Side-chain replacements in a minibinder designed against Mcup_0002

The target was the UPF0215 protein Mcup_0002 from Metallosphaera.

Target sequence: MLISGVDDGFFPLSYKGGKGKSPLVVTLFEDLAFKDVNLGFITVDGSDAKEAFCKINWGVTTIFDGVTFAGFNYIIPDKNYIIFYGYRPNVAKVKLALDKHFHDDREEKIISILERLVRIESRWGPVYLYTDLDLTLARNLIDKYQVLSKYPEPIRYAHVIGKALGHWHARC

Starting binder sequence: MSKKDKKKEKEDKKELKEAVKAFKKAVKNWKGKSLKEIAIELAKIMMKFNFDNEDKEDRIAKAIVKEFMKVKKK

Structure prediction before any mutation:
């Protein structure tokens, strides 16, 4: 079975407001084996993350590390997805930040998902999912991929790769 | 700081040293490799370590990039 994970990378605070780019990382796993990775770059606080994801994904079931990437850039997936949070987001705090800095329709899209996260018990405590999959299937996928931590391996790998590449990109 | 916390901190420092050592060895062979190839090798190294907090991840990532920049500069 093929599955992907998505995360962004490190970016300096000075990139806020669209002033720089951060990695977007899409991993590919076959069962528990890391097989491949694709990379893109997205605008910090921009609106290009969905387009970047569409160019580099494999069209398989995908776990996203949240709904926002590189600040308040965002990906609203179309199908076969799990939006994953290891903790319940502070929706009020997110709404305040969005109200202050953004005047497009991203706030409605992001907040709608955050308000609809479903709590699922896991071996490392509760996790919070928004998914178009059957919930039993999604729970079983999360459990299968929680190998070393609360974070499923596809997004754990994407996270670490994105941190390293983001630090590298910022120095270049 | 409890005895359990001190033991975990010592283990984290050991893991950081091992990650940097593995990266130094791998990066000697990265000359001419694409960004994707580097990301794959990075992922292989990261498989060996448990990243259970954001500070540890940042320290490992920064150390790895620092070693990579030394090799690429040559």
């Amino acid at each position: 079975m093929l599955i992907s994970g998505v995360d962004d990378g490190f970016f300096p605070l000075s990139y806020k407001g669209g002033k720089g780019k951060s990695p977007l990382v899409v991993t590919l796993f076959e069962d528990l084996a890391f097989k491949d990775v694709n990379l893109g770059f997205i605008t910090v606080d921009g609106s290009d993350a969905k387009e970047a994801f569409c160019k580099i994904n494999w069209g398989v079931t995908t776990i996203f590390d949240g709904v926002t990437f590189a600040g308040f850039n965002y990906i609203i997936p179309d199908k076969n997805y799990i939006i994953f949070y290891g903790y319940r987001p502070n929706v009020a705090k997110v709404k305040l930040a969005l109200d202050k800095h953004f005047h497009d329709d991203r706030e409605e899209k992001i907040i709608s998902i955050l308000e609809r996260l479903v709590r699922i018990e896991s071996r490392w405590g509760p996790v919070y999912l928004y998914t178009d999959l059957d919930l039993t299937l999604a729970r079983n996928l999360i459990d299968k991929y929680q190998v070393l931590s609360k974070y499923p391996e596809p997004i754990r790998y994407a996270h670490v790769i994105g941190k390293a590449l983001g630090h590298w990109h910022a120095r270049c | 700081m409890s005895k359990k916390d001190k033991k975990k901190e010592k283990e984290d420092k050991k893991e950081l040293k091992e990650a940097v050592k593995a990266f130094k060895k791998a990066v000697k062979n990265w000359k001419g490799k694409s960004l994707k190839e580097i990301a794959i090798e990075l992922a292989k190294i990261m498989m060996k370590f448990n990243f259970d907090n954001e500070d540890k991840e940042d320290r490992i990532a920064k150390a790895i990039v620092k070693e990579f920049m030394k090799v690429k500069k040559k």

All structures were computed, and every binding outcome is a prediction drawn from them, not a measurement.

The first variant changed methionine 46 to valine in the binder's second helix, and it scored above the starting design. Met46 had rested on the target's Val160, whereas valine reached both Val160 and Tyr157. The binder's Ala39, Leu42 and Ile64 also gained nonpolar contacts, suggesting that the shorter side chain let the helices settle more closely. This variant became the reference, the design to be edited and compared against.

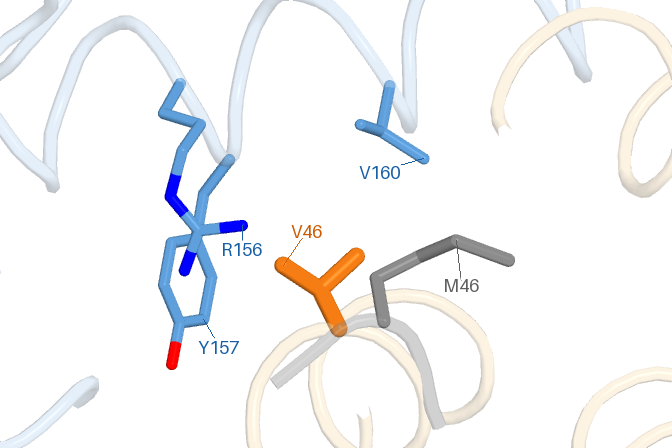
Methionine 46 to valine near target Tyr157 and Val160, with the old side chain gray, the new one orange and target residues blue. Dashes in these pictures mark polar contacts in a single prediction; the text goes by what most predictions agree on, which may be fewer bonds.

Replacing lysine 72 with leucine, in the third helix, made the binder less likely to bind, by the model. Lysine had only grazed the target's Cys172, while leucine lay against its Trp168. Elsewhere, contacts with target Ile161 and Arg171 were lost, so the shifted fit may have cost more than the new pairing offered. Lysine was retained.

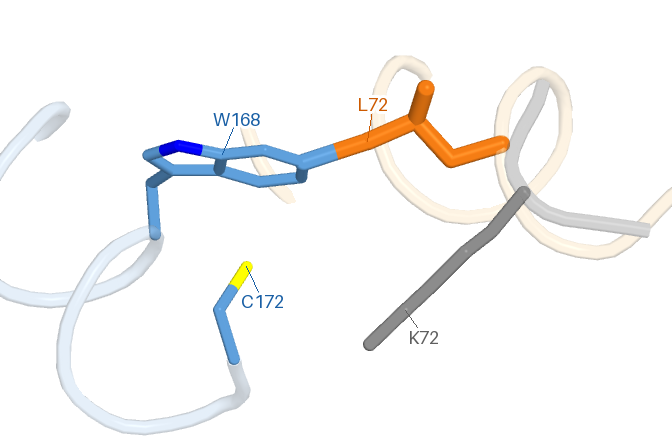
Lysine 72 to leucine, beside target Trp168 and Cys172.

With valine 65 changed to glutamine, also in the third helix, the variant scored level with the reference. The side chain kept touching the target's His167 and exchanged Arg171 for Lys163. The binder's Glu57 gained a salt bridge to target Arg156 but lost its hydrogen bond to His159, changes that perhaps cancelled. The reference stood.

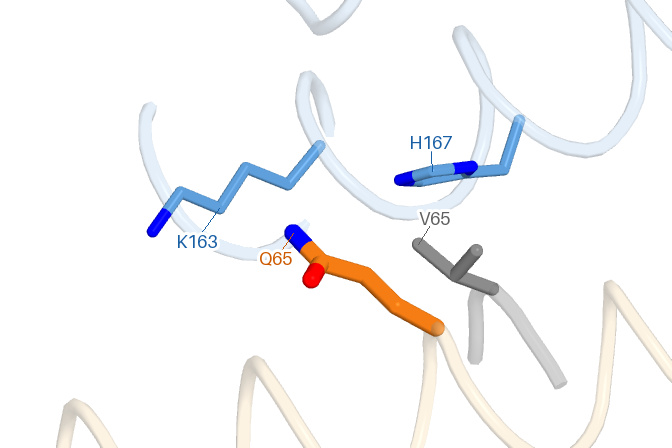
Valine 65 to glutamine near target Lys163 and His167, with the old binder superimposed on the new pose.

The replacement of alanine 43 with valine scored far below the reference and was discarded. Alanine, in the second helix, had sat against the target's Phe34 and Tyr157. The variant could not be placed reliably on the target, so crowding of these rings by the branched side chain was a plausible but unobserved cause.

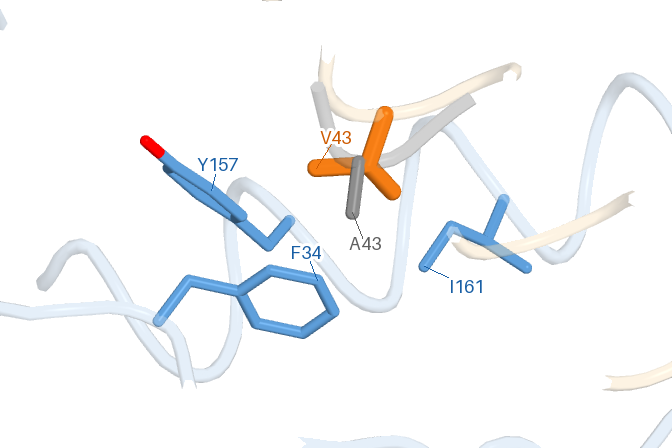
Alanine 43 to valine, with target Phe34, Tyr157 and Ile161.

Changing lysine 36 to glutamate, earlier in that helix, left the binder far less likely to bind, by the model. Lysine had formed a salt bridge with the target's Asp36 and a hydrogen bond with its Asn38. No dependable complex emerged for glutamate, whose negative charge would presumably be repelled by the aspartate. Lysine stayed.

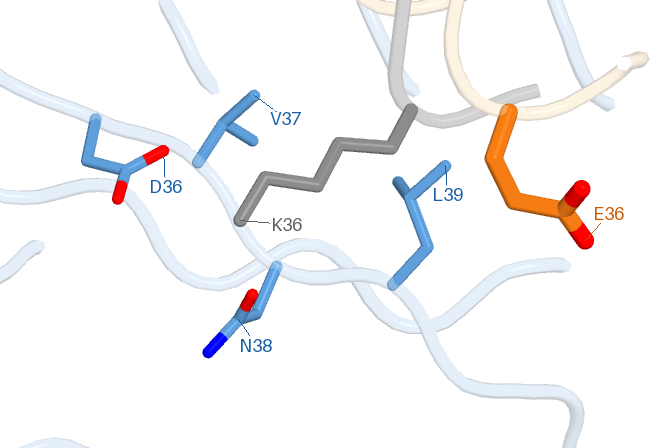
Lysine 36 to glutamate near target Asp36 and Asn38, with the variant superimposed on the earlier design's pose.

A variant changing alanine 43 to isoleucine scored below the reference and was set aside. Isoleucine added the target's Ile161 to the existing contacts with Phe34 and Tyr157. However, binder Leu42 lost its hold on Ile161, and binder Lys36 lost its hydrogen bond to target Asn38. The extra bulk probably disturbed the seating of the helix.

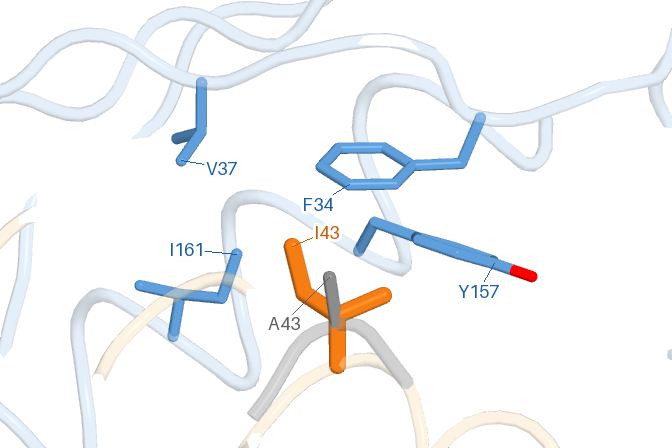
Alanine 43 to isoleucine, among target Phe34, Tyr157 and Ile161.

Methionine 47 to glutamate, valine 65 to glutamine and methionine 69 to glutamine together made the binder more likely to bind, by the model. In the second helix, Glu47 kept methionine's contact with target Tyr157 but not Phe34. In the third, Gln65 remained on target His167 while leaving Arg171, and Gln69 hydrogen-bonded to the backbone of target Cys172, where methionine had lacked a stable partner. Since Gln65 alone had been neutral, the gain probably involved the other replacements or the combination. All three entered the reference.

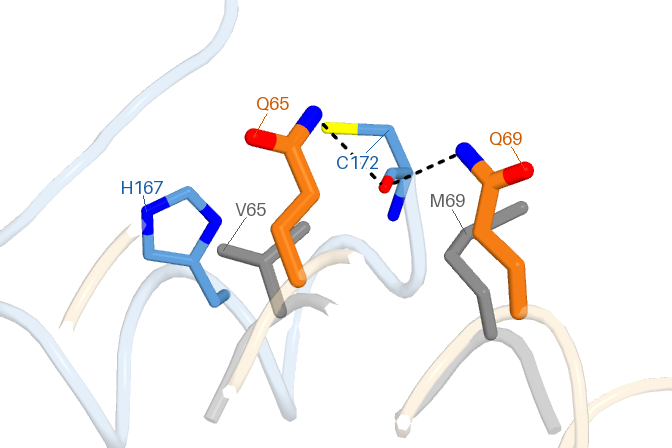
Valine 65 to glutamine and methionine 69 to glutamine near target His167 and Cys172, with the old binder superimposed on the new pose.

Pairing glycine 32 to asparagine with leucine 35 to isoleucine left the predicted likelihood of binding essentially unchanged. Position 32, in a loop, made no lasting contact with either residue. In the second helix, Ile35 kept leucine's contact with target Phe41 and added Leu39 and Leu165. This nonpolar patch seemed to accept either isomer, and neither replacement was kept.

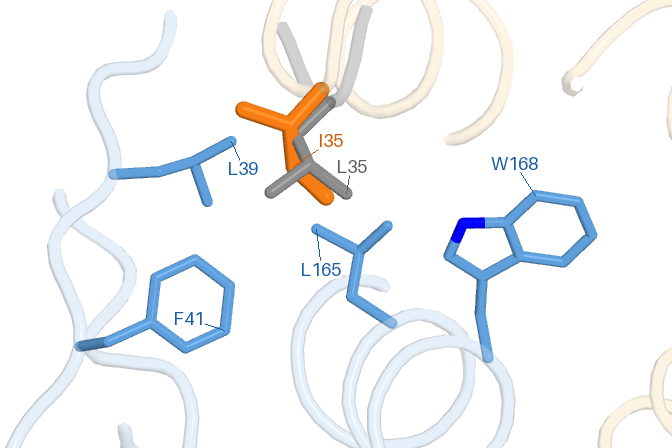
Leucine 35 to isoleucine, facing target Leu39, Phe41 and Leu165.

When leucine 42 was changed to isoleucine and isoleucine 60 to leucine, the variant scored above the reference and succeeded it. Ile42 held on to the target's Ile161 and Leu165 but gave up Ala164, while position 60, previously without a steady contact, just brushed target Val160. On the binder's third helix, Glu57 formed a salt bridge with target Arg156, and Asp58 took over its hydrogen bond to His159. A subtle repacking may have helped, though neither replacement could be credited separately.

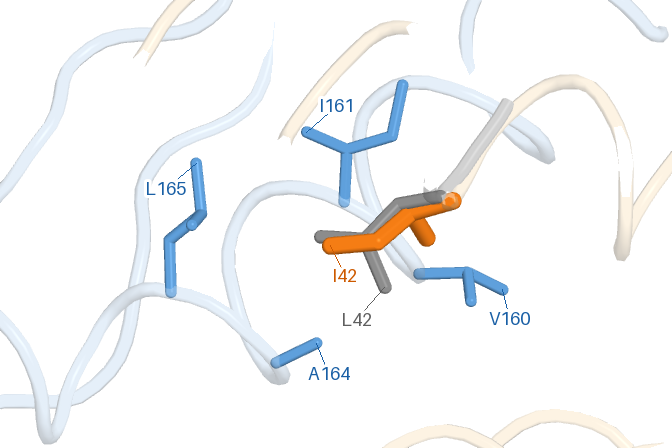
Leucine 42 to isoleucine, with target Ile161, Ala164 and Leu165.

Changing phenylalanine 68 to tyrosine gave a binder less likely to bind, by the model. Phenylalanine, in the third helix, had touched the target's Leu165 and Trp168, but tyrosine kept only Trp168. Binder Gln65 also lost a hydrogen bond to the backbone of target Lys163. The added hydroxyl was probably ill suited to these nonpolar surroundings, and phenylalanine was retained.

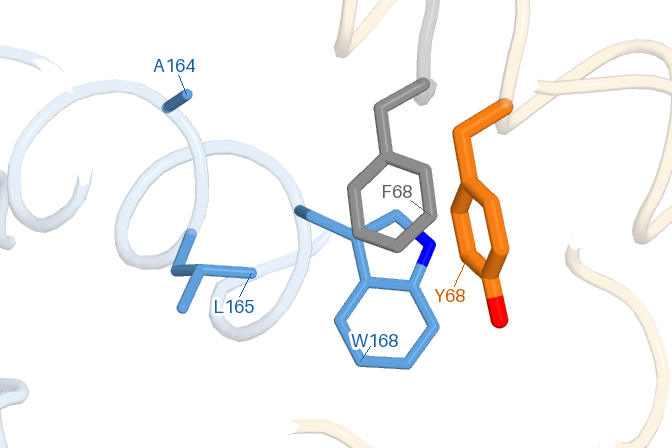
Phenylalanine 68 to tyrosine, near target Leu165 and Trp168.

A variant combining alanine 43 to tryptophan with valine 46 to tryptophan scored far below the reference and was dropped. Trp43 reached the target's Ile161 as well as Phe34 and Tyr157, while Trp46 kept Val160 but lost Tyr157. Binder Glu47 also left Tyr157, and the hydrogen bond from binder Lys36 to target Asn38 disappeared. The two large rings probably overfilled this stretch, although their individual effects were unresolved.

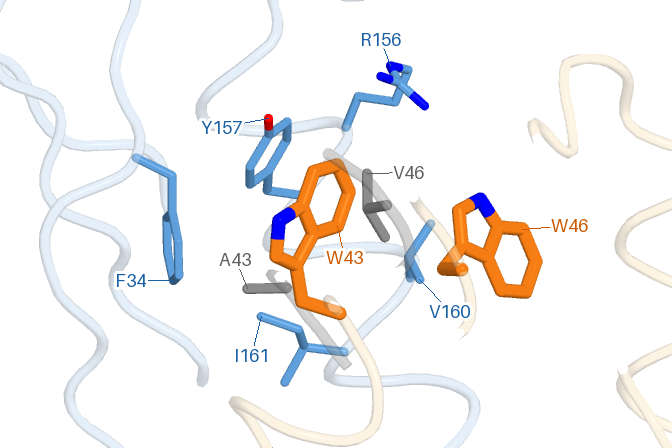
Alanine 43 to tryptophan and valine 46 to tryptophan, against target Phe34, Tyr157, Val160 and Ile161.

Alanine 43 to valine, tried again on the current reference, scored below it. This time a complex was obtained, with valine touching the target's Phe34, Tyr157 and Ile161. Binder Leu35, Lys36 and Ala39 lost their respective contacts with target Trp168, Asn38 and Leu39. Every enlargement at position 43 that yielded a pose had thus broken the Asn38 hydrogen bond, consistent with a displaced helix. Alanine remained.

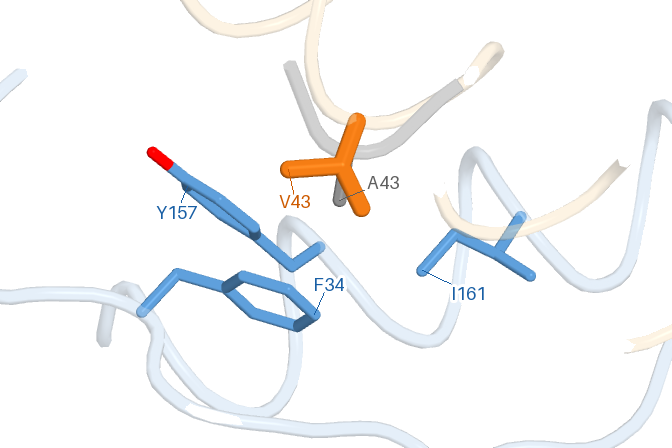
Alanine 43 to valine, beside target Phe34, Tyr157 and Ile161.

By the model, the binder was more likely to bind with asparagine 50 changed to proline and lysine 72 to leucine, and both were carried forward. Pro50, in a loop, touched the target's Leu148 as asparagine had. Leu72 stayed against target Trp168, but lacked lysine's hydrogen bond to that residue's backbone and its contact with Arg171. These contacts did not explain the gain. Proline may have stiffened the loop, or Leu72, unfavorable earlier, may have suited the altered background.

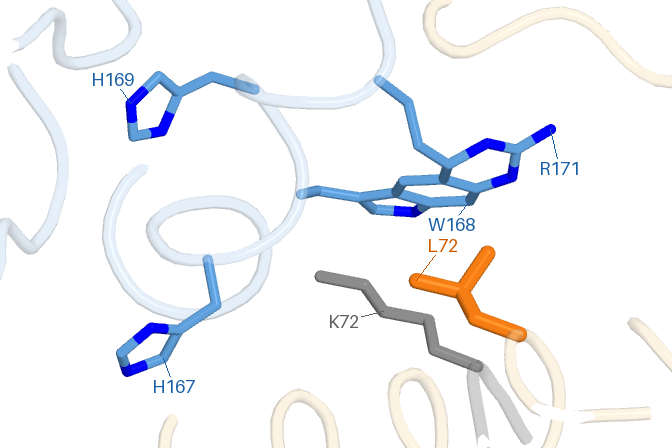
Lysine 72 to leucine, near target Trp168 and Arg171.

Lysine 36 to glutamate, joined by alanine 39 to methionine, scored far below the reference and was not adopted. The variant had no trustworthy pose. Lys36 had engaged the target's Asp36 and Asn38, and Ala39, a turn along the helix, had lain against its Leu39. The charge reversal had been very damaging alone and could account for the result, leaving methionine's effect unknown.

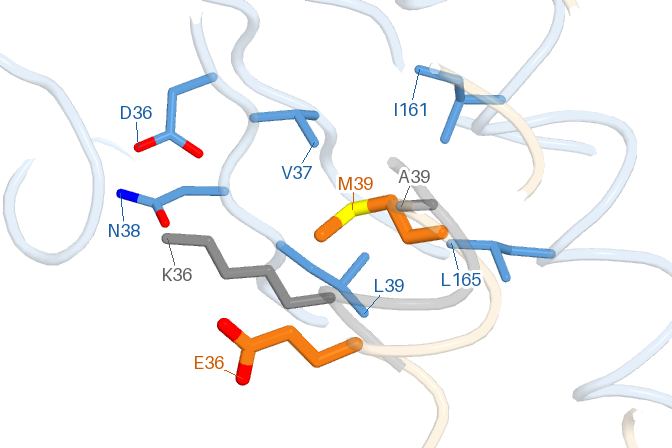
Lysine 36 to glutamate and alanine 39 to methionine, near target Asp36, Asn38 and Leu39.

Replacing glutamate 47 with aspartate and isoleucine 64 with leucine produced a variant that scored on a par with the reference. Asp47 added a hydrogen bond to the existing contact with target Tyr157, and Leu64 touched target Ala164 as isoleucine had. Possibly offsetting the new bond, binder Ala43 lost Tyr157 and binder Lys62 approached the like-charged target Lys163. The reference was left unchanged.

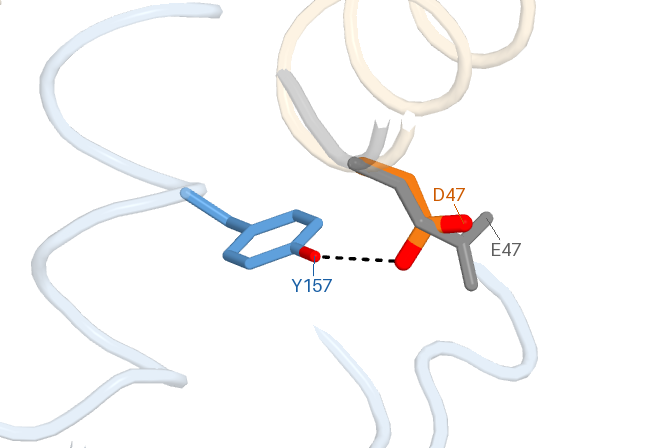
Glutamate 47 to aspartate, next to target Tyr157.

The best design overall was therefore the reference established with Pro50 and Leu72, which also carried Ile42, Val46, Glu47, Leu60, Gln65 and Gln69. It scored far above the starting design, and its interface was predicted with confidence.

Final binder sequence: MSKKDKKKEKEDKKELKEAVKAFKKAVKNWKGKSLKEIAIEIAKIVEKFPFDNEDKEDRLAKAIQKEFQKVLKK

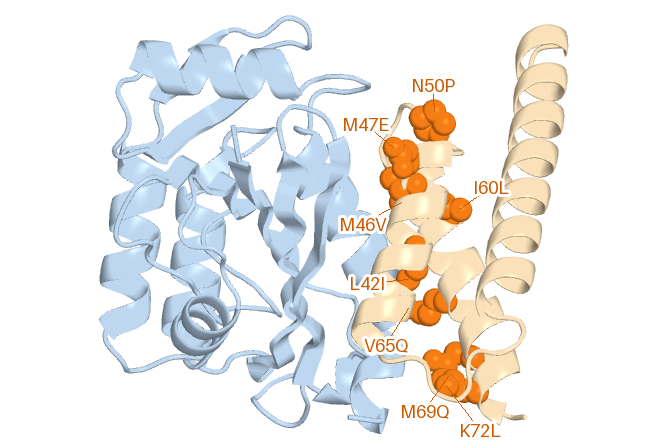
The final complex, with the target pale blue, the binder pale orange and side chains that differ from the start as orange spheres.

For this target, the predictions favored a closely fitted nonpolar core with complementary charges at its edges. On the binder's second helix, they favored alanine at 43 against target Phe34 and Tyr157, compact valine at 46 against Tyr157 and Val160, and aliphatic residues at 35 and 42 against Phe41, Ile161 and Leu165. On the third, they favored phenylalanine at 68 against target Leu165 and Trp168, with leucine or isoleucine at 64 on Ala164.

Around this core, the preferred design paired binder Lys36 with target Asp36 and Asn38, and binder Glu57 and Asp58 with target Arg156 and Lys163, although the two acidic positions were never varied. Polar residues were accommodated at 47, 65 and 69, while Pro50 and Leu72 were supported only as a pair. The predictions argued against a negative charge at 36, a hydroxyl on the ring at 68, and added bulk at 43, alone or together with 46.